# Shaping a minibinder against a winged helix-turn-helix protein

The target is a winged helix-turn-helix domain-containing protein from Parabacteroides, possibly just one domain of it: MLPKTKKGYDITELIFQIRKLLQQPEKQTVAMWTIDTYQVDTTKHLLICPDKKIEKLSPKEFLVLQKLYSNKKQVVTRKQLLEEIWGNDLSEESLNNIISQLRKKFTQDKCISIQTYPCIGYQLDF

The starting binder has 68 residues: SLAKEMAAIRRNYERNVRVAYRIFGDLFRNADKYGYSYSRLERVKNKTLRMLRKNFLEQKAAAEAAAQ

Predicted starting complex, target first:
């Protein structure tokens, strides 16, 4: 481990720490999710529709979907989603846009819904 | 002075946070090229941000203690 400077990390130390973390072994992950009649490839970030068409999920779409899926049938607050996935990110793509895009991608199955709980958050039901 | 030292510590922290977001932005945009899953990048980003915040709080505490 590189020594810290008096005021914290310099940029070289930060880059080194990030590289070190990226080299660590990852925990086991589930390769495929099933959401009713849809499937999600979690390694290639693909949404496989009931008609077998394949759509690529953007990073924000995948990460939001992952959080909702992991907490399916439970409300995930806007605060949790913004803090965990956006942080201080100044991305132009908003949470509202991501939810809208995800809703559009699940139109082939009416059992799947992303419910809005006004002023609170979102819930994935299926 | 303590005020000047605290300002320097905060400026270093804020710069490192900005640099971290720039690095992870590039990693996410090029995840396929680098062979990283989004979940891996998210976990490493979160660990990095926690590390930076911990270091910031430690340096604040050390500066305050030294100025007793």

The binder's two helices lie over a hydrophobic stretch of target helix that includes Leu14, Ile18, Leu21 and Leu22. They also reach a second patch around the target's Pro59, Phe62 and Leu63, and loops bearing Tyr9, Glu26 and Asn88. Every structure and binding outcome here is computed, and none is measured.

## 1. N55K and Q59W

What N55K and Q59W do, in essence, is leave predicted binding as it was. Both sit in the binder's second helix. Lys55 rests on the target's Tyr9, as Asn55 does. Trp59 spreads along the target loop from Lys6 to Tyr9 but loses glutamine's hydrogen bond to the Thr5 backbone. Gains and losses may cancel, and neither edit is kept.

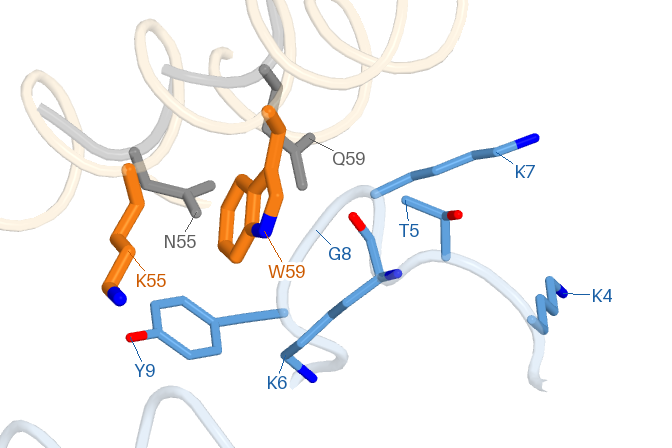
Q59W and N55K beside target residues Lys4 to Tyr9, with old side chains gray, new ones orange and the target's residues blue. These views use one predicted model apiece and draw its polar contacts as dashes; some don't hold up in repeat predictions, and the text doesn't count them.

## 2. Y21Q and R40I

The modeling suggests that Y21Q and R40I loosen binding relative to the best design so far, still the starting one. Tyr21, in the first helix, lies against the target's Gly87 and Asn88. Arg40, in the second, forms a salt bridge with the target's Glu26 and hydrogen bonds to its Leu22 and Gln24 backbone, which isoleucine's side chain cannot supply. The variant has no reliably predicted placement, and either edit could be responsible.

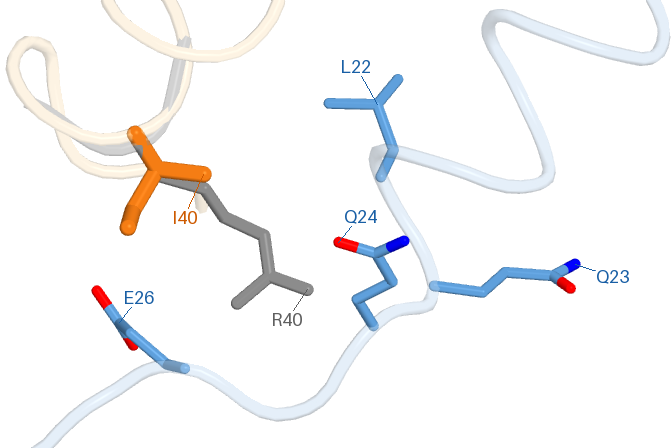
R40I near the target's Leu22, Gln23, Gln24 and Glu26.

## 3. F28Y and L52M

The expected effect of F28Y with L52M on affinity is detrimental. Phe28, in the first helix, covers the target's Pro59 and Leu63, while Leu52, in the second, meets its Tyr9 and Leu14. An added hydroxyl or a more flexible chain could disturb these hydrophobic contacts, but the modeled complex is too uncertain to say which matters.

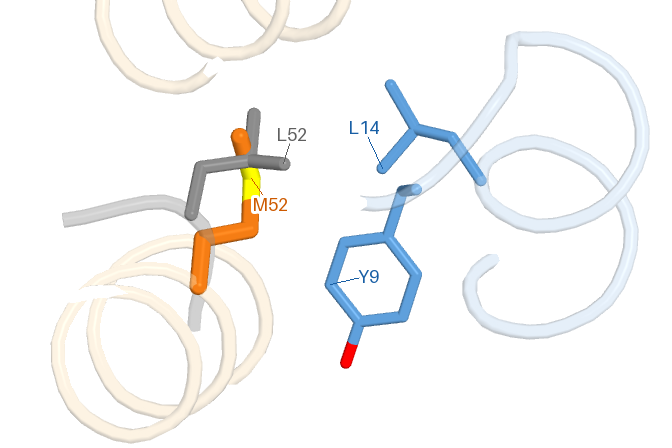
L52M beside the target's Tyr9 and Leu14.

## 4. F28L

The F28L variant is predicted to bind the target less well. Leucine is hydrophobic too, but lacks the broad ring that Phe28 sets against the target's Pro59 and Leu63. Although the new contacts cannot be read with confidence, this single edit suggests that the patch needs shape and reach as well as hydrophobicity.

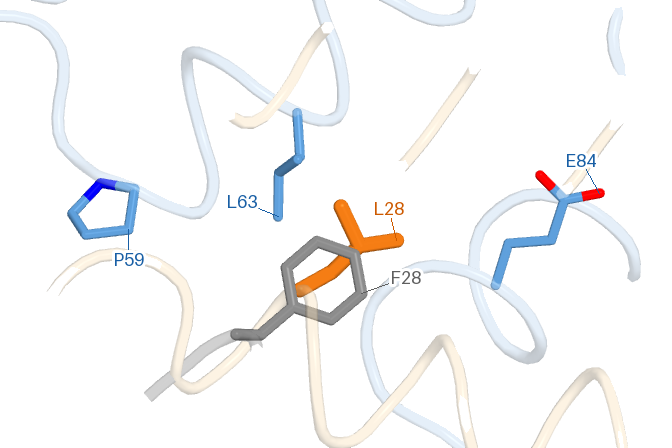
F28L with the target's Pro59, Leu63 and Glu84.

## 5. R40Y

The binder with R40Y is predicted to underperform the best design so far by a wide margin. A rigid, neutral ring replaces the flexible arginine that reaches the target's Glu26 and nearby backbone. Tyrosine may fit this loop edge poorly, though no dependable complex emerges to show how.

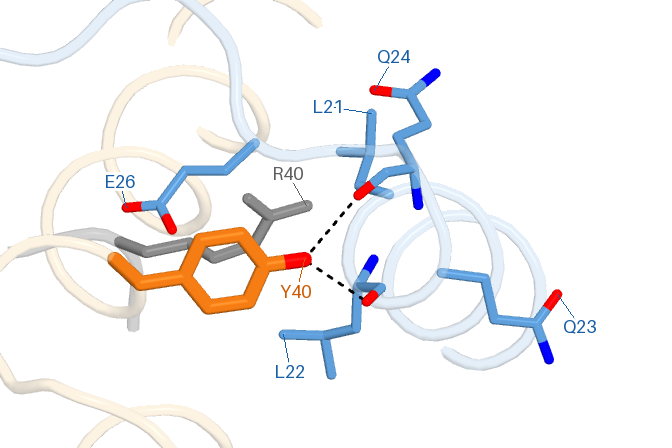
R40Y beside target residues Leu21 to Gln24 and Glu26.

## 6. N16F and Y21A

What N16F and Y21A do together is reduce predicted binding. Both are in the first helix. Phe16 touches the target's Tyr9 and Asp10 but gives up asparagine's hydrogen bond to the Tyr9 backbone and its contact with Leu14. Ala21 keeps none of tyrosine's hold on the target's Gly87 and Asn88. The binder's Asn12, Arg15 and Arg43 also lose contacts, so the damage spreads and cannot be assigned to one edit.

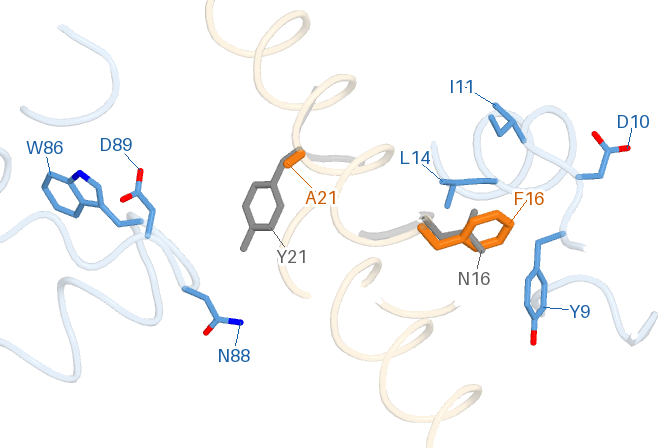
N16F and Y21A with the target's Tyr9, Asp10, Ile11, Leu14, Trp86, Asn88 and Asp89.

## 7. G25D

The modeled complex suggests that G25D makes little difference to binding. Gly25, in the first helix, has no consistent contact with the target. Aspartate brings a negative charge near the target's like-charged Asp89, apparently at little net cost. The starting design remains the best so far.

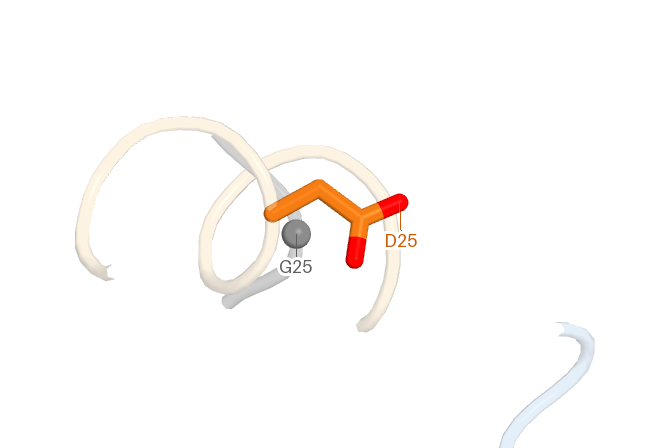
G25D, with no target residue close enough to be drawn.

## 8. Y21N and D32N

The predicted effect of Y21N with D32N on affinity is unfavorable. Asn21 loses tyrosine's contacts with the target loop. Farther along the first helix, neutral Asn32 gives up the salt bridge to the target's Lys56 and only grazes its His45. The binder's Asn12 also loses its hydrogen bond to the target's Tyr9. Every variant so far that replaces Tyr21 fares worse, but each carries a second edit.

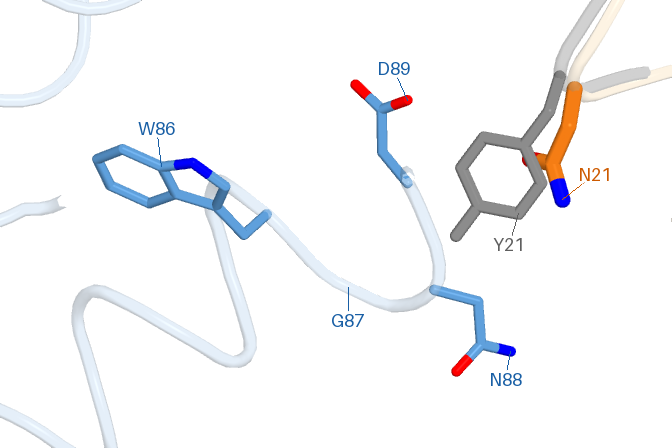
Y21N near the target's Trp86, Gly87, Asn88 and Asp89.

## 9. N55A

The N55A variant is expected to bind about as well as the best design so far, and is not kept. Alanine still touches the target's Tyr9, just as asparagine and lysine do. This contact seems to depend little on the length or polarity of the side chain.

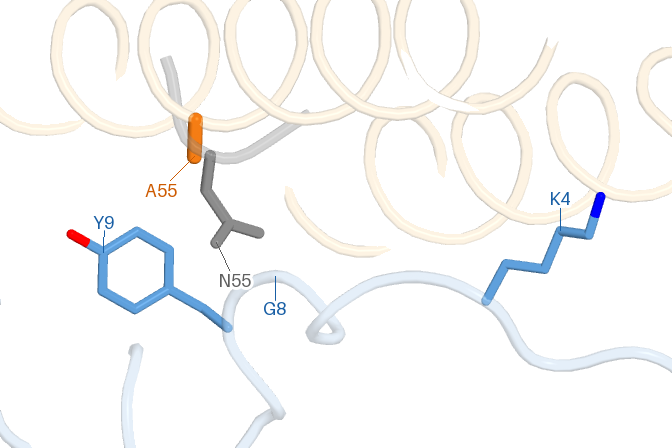
N55A with the target's Lys4, Gly8 and Tyr9.

## 10. S37N and M51H

The binder with S37N and M51H falls short of the best design so far in predicted binding. Ser37, in the loop between the helices, only brushes the target's His45. Met51, in the second helix, nestles against the target's Tyr9 and Gln17, where a stiffer, more polar histidine may fit badly. With two edits and no trustworthy model of the complex, that remains a conjecture.

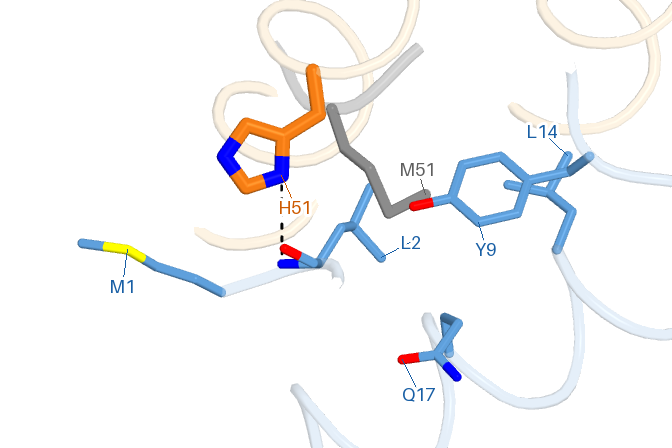
M51H with the target's Met1, Leu2, Tyr9, Leu14 and Gln17.

## 11. L41F

What L41F does is sharply reduce predicted binding. Leu41, in the second helix, makes only glancing contact with the target's Leu22, so its contacts do not explain the loss. The variant cannot be placed confidently on the target. Perhaps the larger ring crowds the interface or disturbs the packing between the binder's own helices.

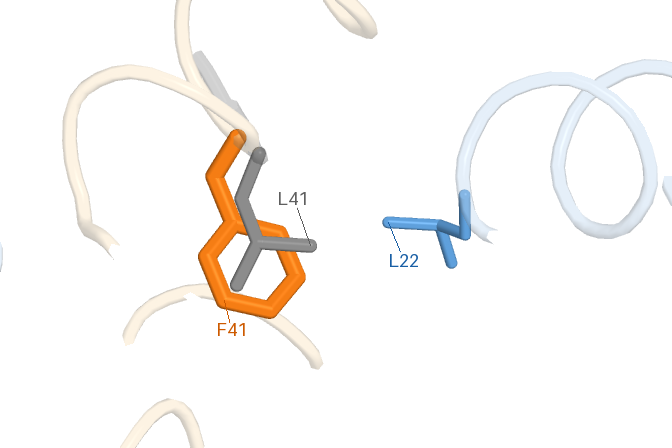
L41F beside the target's Leu22.

## 12. G25D and E42D

The modeled complex suggests that G25D with E42D tightens binding. Asp25 makes no lasting target contact, and Asp42, in the second helix, leans on the target's Leu63 as the longer glutamate does. Because G25D alone is neutral, the gain probably comes from E42D or from the combination, though the contacts do not reveal why. Both edits are carried forward in the new best design so far.

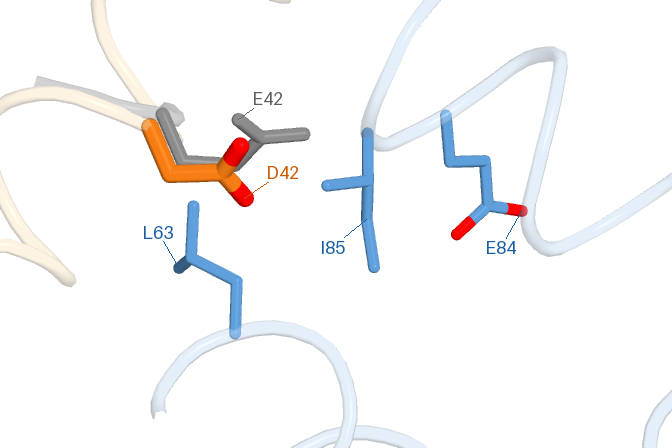
E42D with the target's Leu63, Glu84 and Ile85.

## 13. R40Y with Asp25 and Asp42 in place

The expected effect of R40Y on affinity is detrimental in this background too. Tyr40 retains the hydrogen bonds to the target's Leu22 and Gln24 backbone and lies against Leu22 and Glu26. The binder's Gln59 even gains a hydrogen bond to the target's Gly8. These contacts do not account for the decline, which may reflect an awkward fit of the large ring. Arg40 stays.

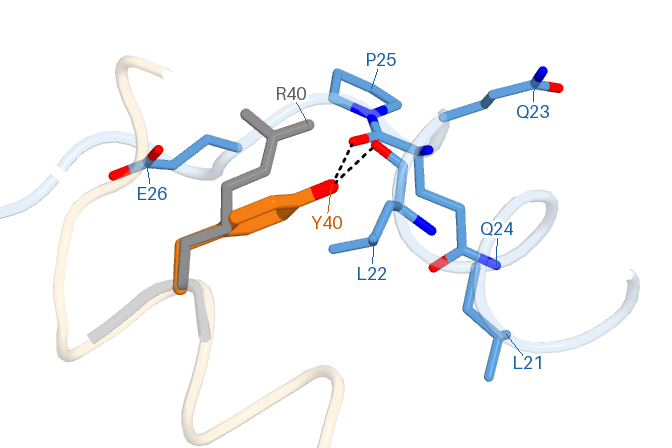
R40Y beside target residues Leu21 to Glu26.

## 14. F24R

The F24R variant is predicted to bind the target better. Phe24, in the first helix, rests on the target's Ile18. Arginine instead donates a hydrogen bond to the backbone of the target's Ile85, despite coming near its positively charged Lys60.

The neighbors rearrange as well. The binder's Asp25 forms a salt bridge with Lys60, and its Lys45 bonds to the target's Glu84 backbone. Tyr21 leaves the target's Asn88 and Asp89 for a hydrogen bond to the Glu83 backbone. This polar network plausibly outweighs the lost hydrophobic contact, with Asp25 offsetting the repulsion between Arg24 and Lys60. F24R joins the best design so far.

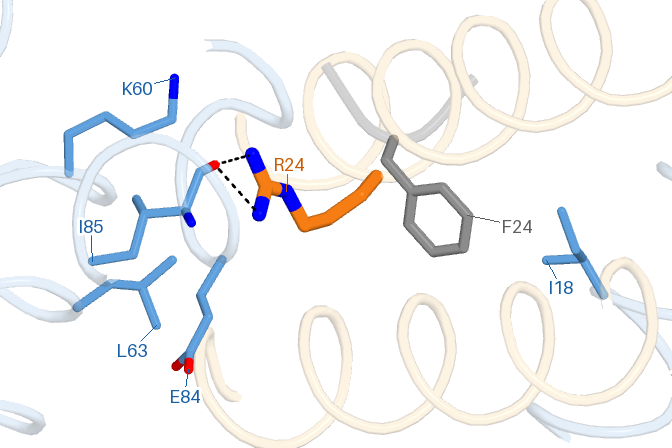
F24R with the target's Ile18, Lys60, Leu63, Glu84 and Ile85.

## 15. F28V

The binder with F28V is expected to underperform the best design so far. Valine still touches the target's Pro59 but no longer reaches Leu63, and the binder's Tyr38 loses contact with the target's Ser58. As with leucine, a smaller aliphatic side chain seems unable to stand in for the ring, so Phe28 stays.

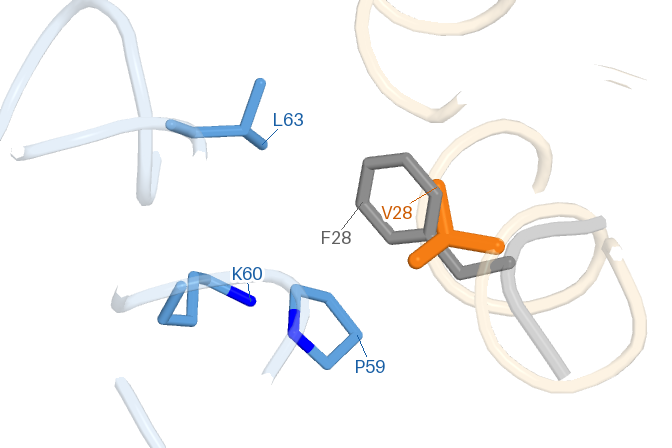
F28V with the target's Pro59, Lys60 and Leu63.

## 16. Y38P

What Y38P does is greatly weaken predicted binding. Tyr38, at the start of the second helix, lies against the target's His45, Ser58, Pro59 and Phe62, and its backbone forms a hydrogen bond with His45. Proline still touches His45 and Pro59, but loses the other packing and the hydrogen bond. The distant Asn55 also lets go of the target's Lys7 backbone. Lacking both an aromatic ring and a backbone NH, proline probably removes an anchor.

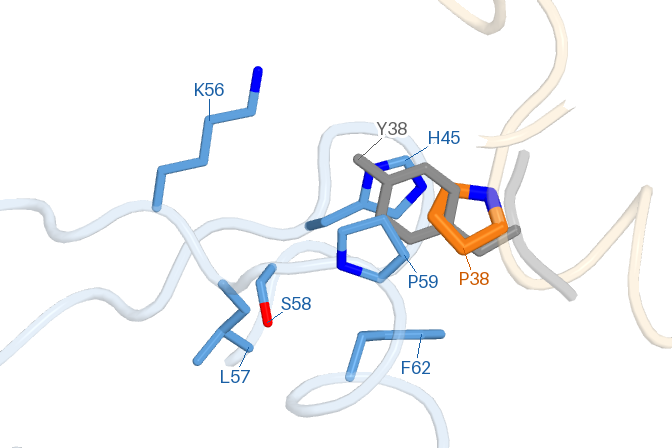
Y38P with the target's His45, Lys56, Leu57, Ser58, Pro59 and Phe62.

## 17. R40H

The modeled complex suggests that R40H strengthens binding relative to the best design so far. His40 keeps the hydrogen bond to the target's Leu22 backbone and the packing against Glu26, but drops the bond to Gln24. Elsewhere, the binder's Ala8, Asn12 and Leu27 gain contacts with the target's Lys7, Gly8 and Leu22, respectively, while Tyr38 loses Ser58 and Asn55 loses its bond to Lys7. A compact hydrogen-bonding ring may let the binder settle more comfortably than either arginine or the bulkier tyrosine does. The edit is kept.

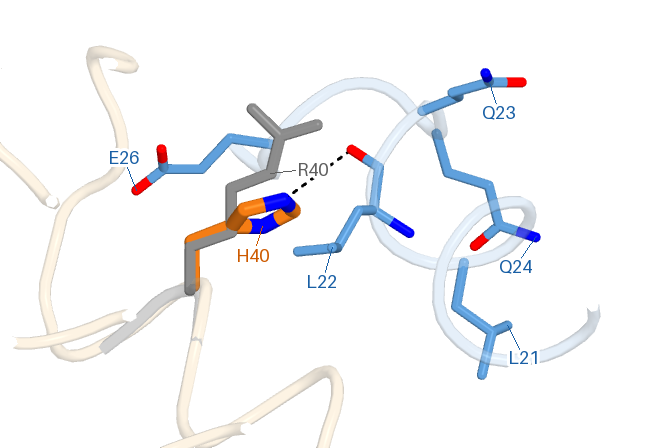
R40H beside target residues Leu21 to Gln24 and Glu26.

## What the target asks of a binder

The best design overall combines F24R, G25D, R40H and E42D. It has a confidently modeled interface and is predicted to bind far better than the starting design.

Its sequence is: SLAKEMAAIRRNYERNVRVAYRIRDDLFRNADKYGYSYSHLDRVKNKTLRMLRKNFLEQKAAAEAAAQ

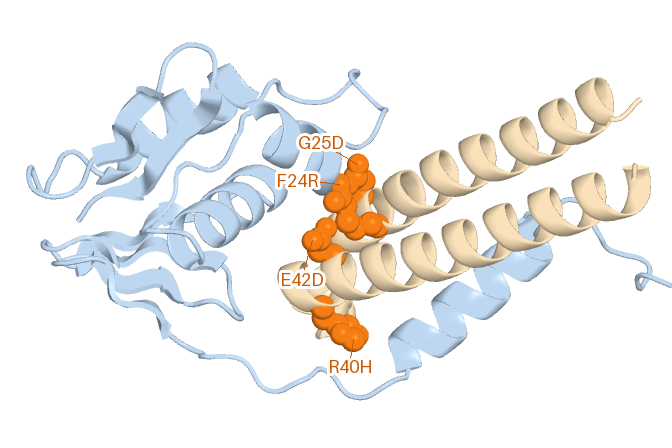
The whole final complex, with the target pale blue, the binder pale orange and side chains that differ from the start as orange spheres.

The predictions favor keeping the binder's aromatic anchors, Phe28 over the target's Pro59 and Leu63, and Tyr38 against its His45, Pro59 and Phe62. The binder's Val19, Ile23, Leu27, Val44 and Thr48 cover the hydrophobic target helix from Ile11 to Leu22, although none is varied here. Asn16, Tyr21, Met51 and Leu52 also seem worth keeping, with the caution that they are only changed in paired edits.

Around this core, the predictions favor well-placed polar groups. Binder Arg24 reaches the target's Ile85 backbone while Asp25 pairs with its Lys60. Histidine at position 40 bonds to the target's Leu22 backbone, and the shorter Asp42 is favored in the company of Asp25. Position 55 tolerates a small side chain, and extra bulk at 59 brings no evident gain when paired with Lys55.

The changes to avoid, by these predictions, are smaller aliphatic residues at binder position 28, proline at 38, tyrosine at 40 and phenylalanine at 41, where even a residue with little target contact appears to have strict limits on shape.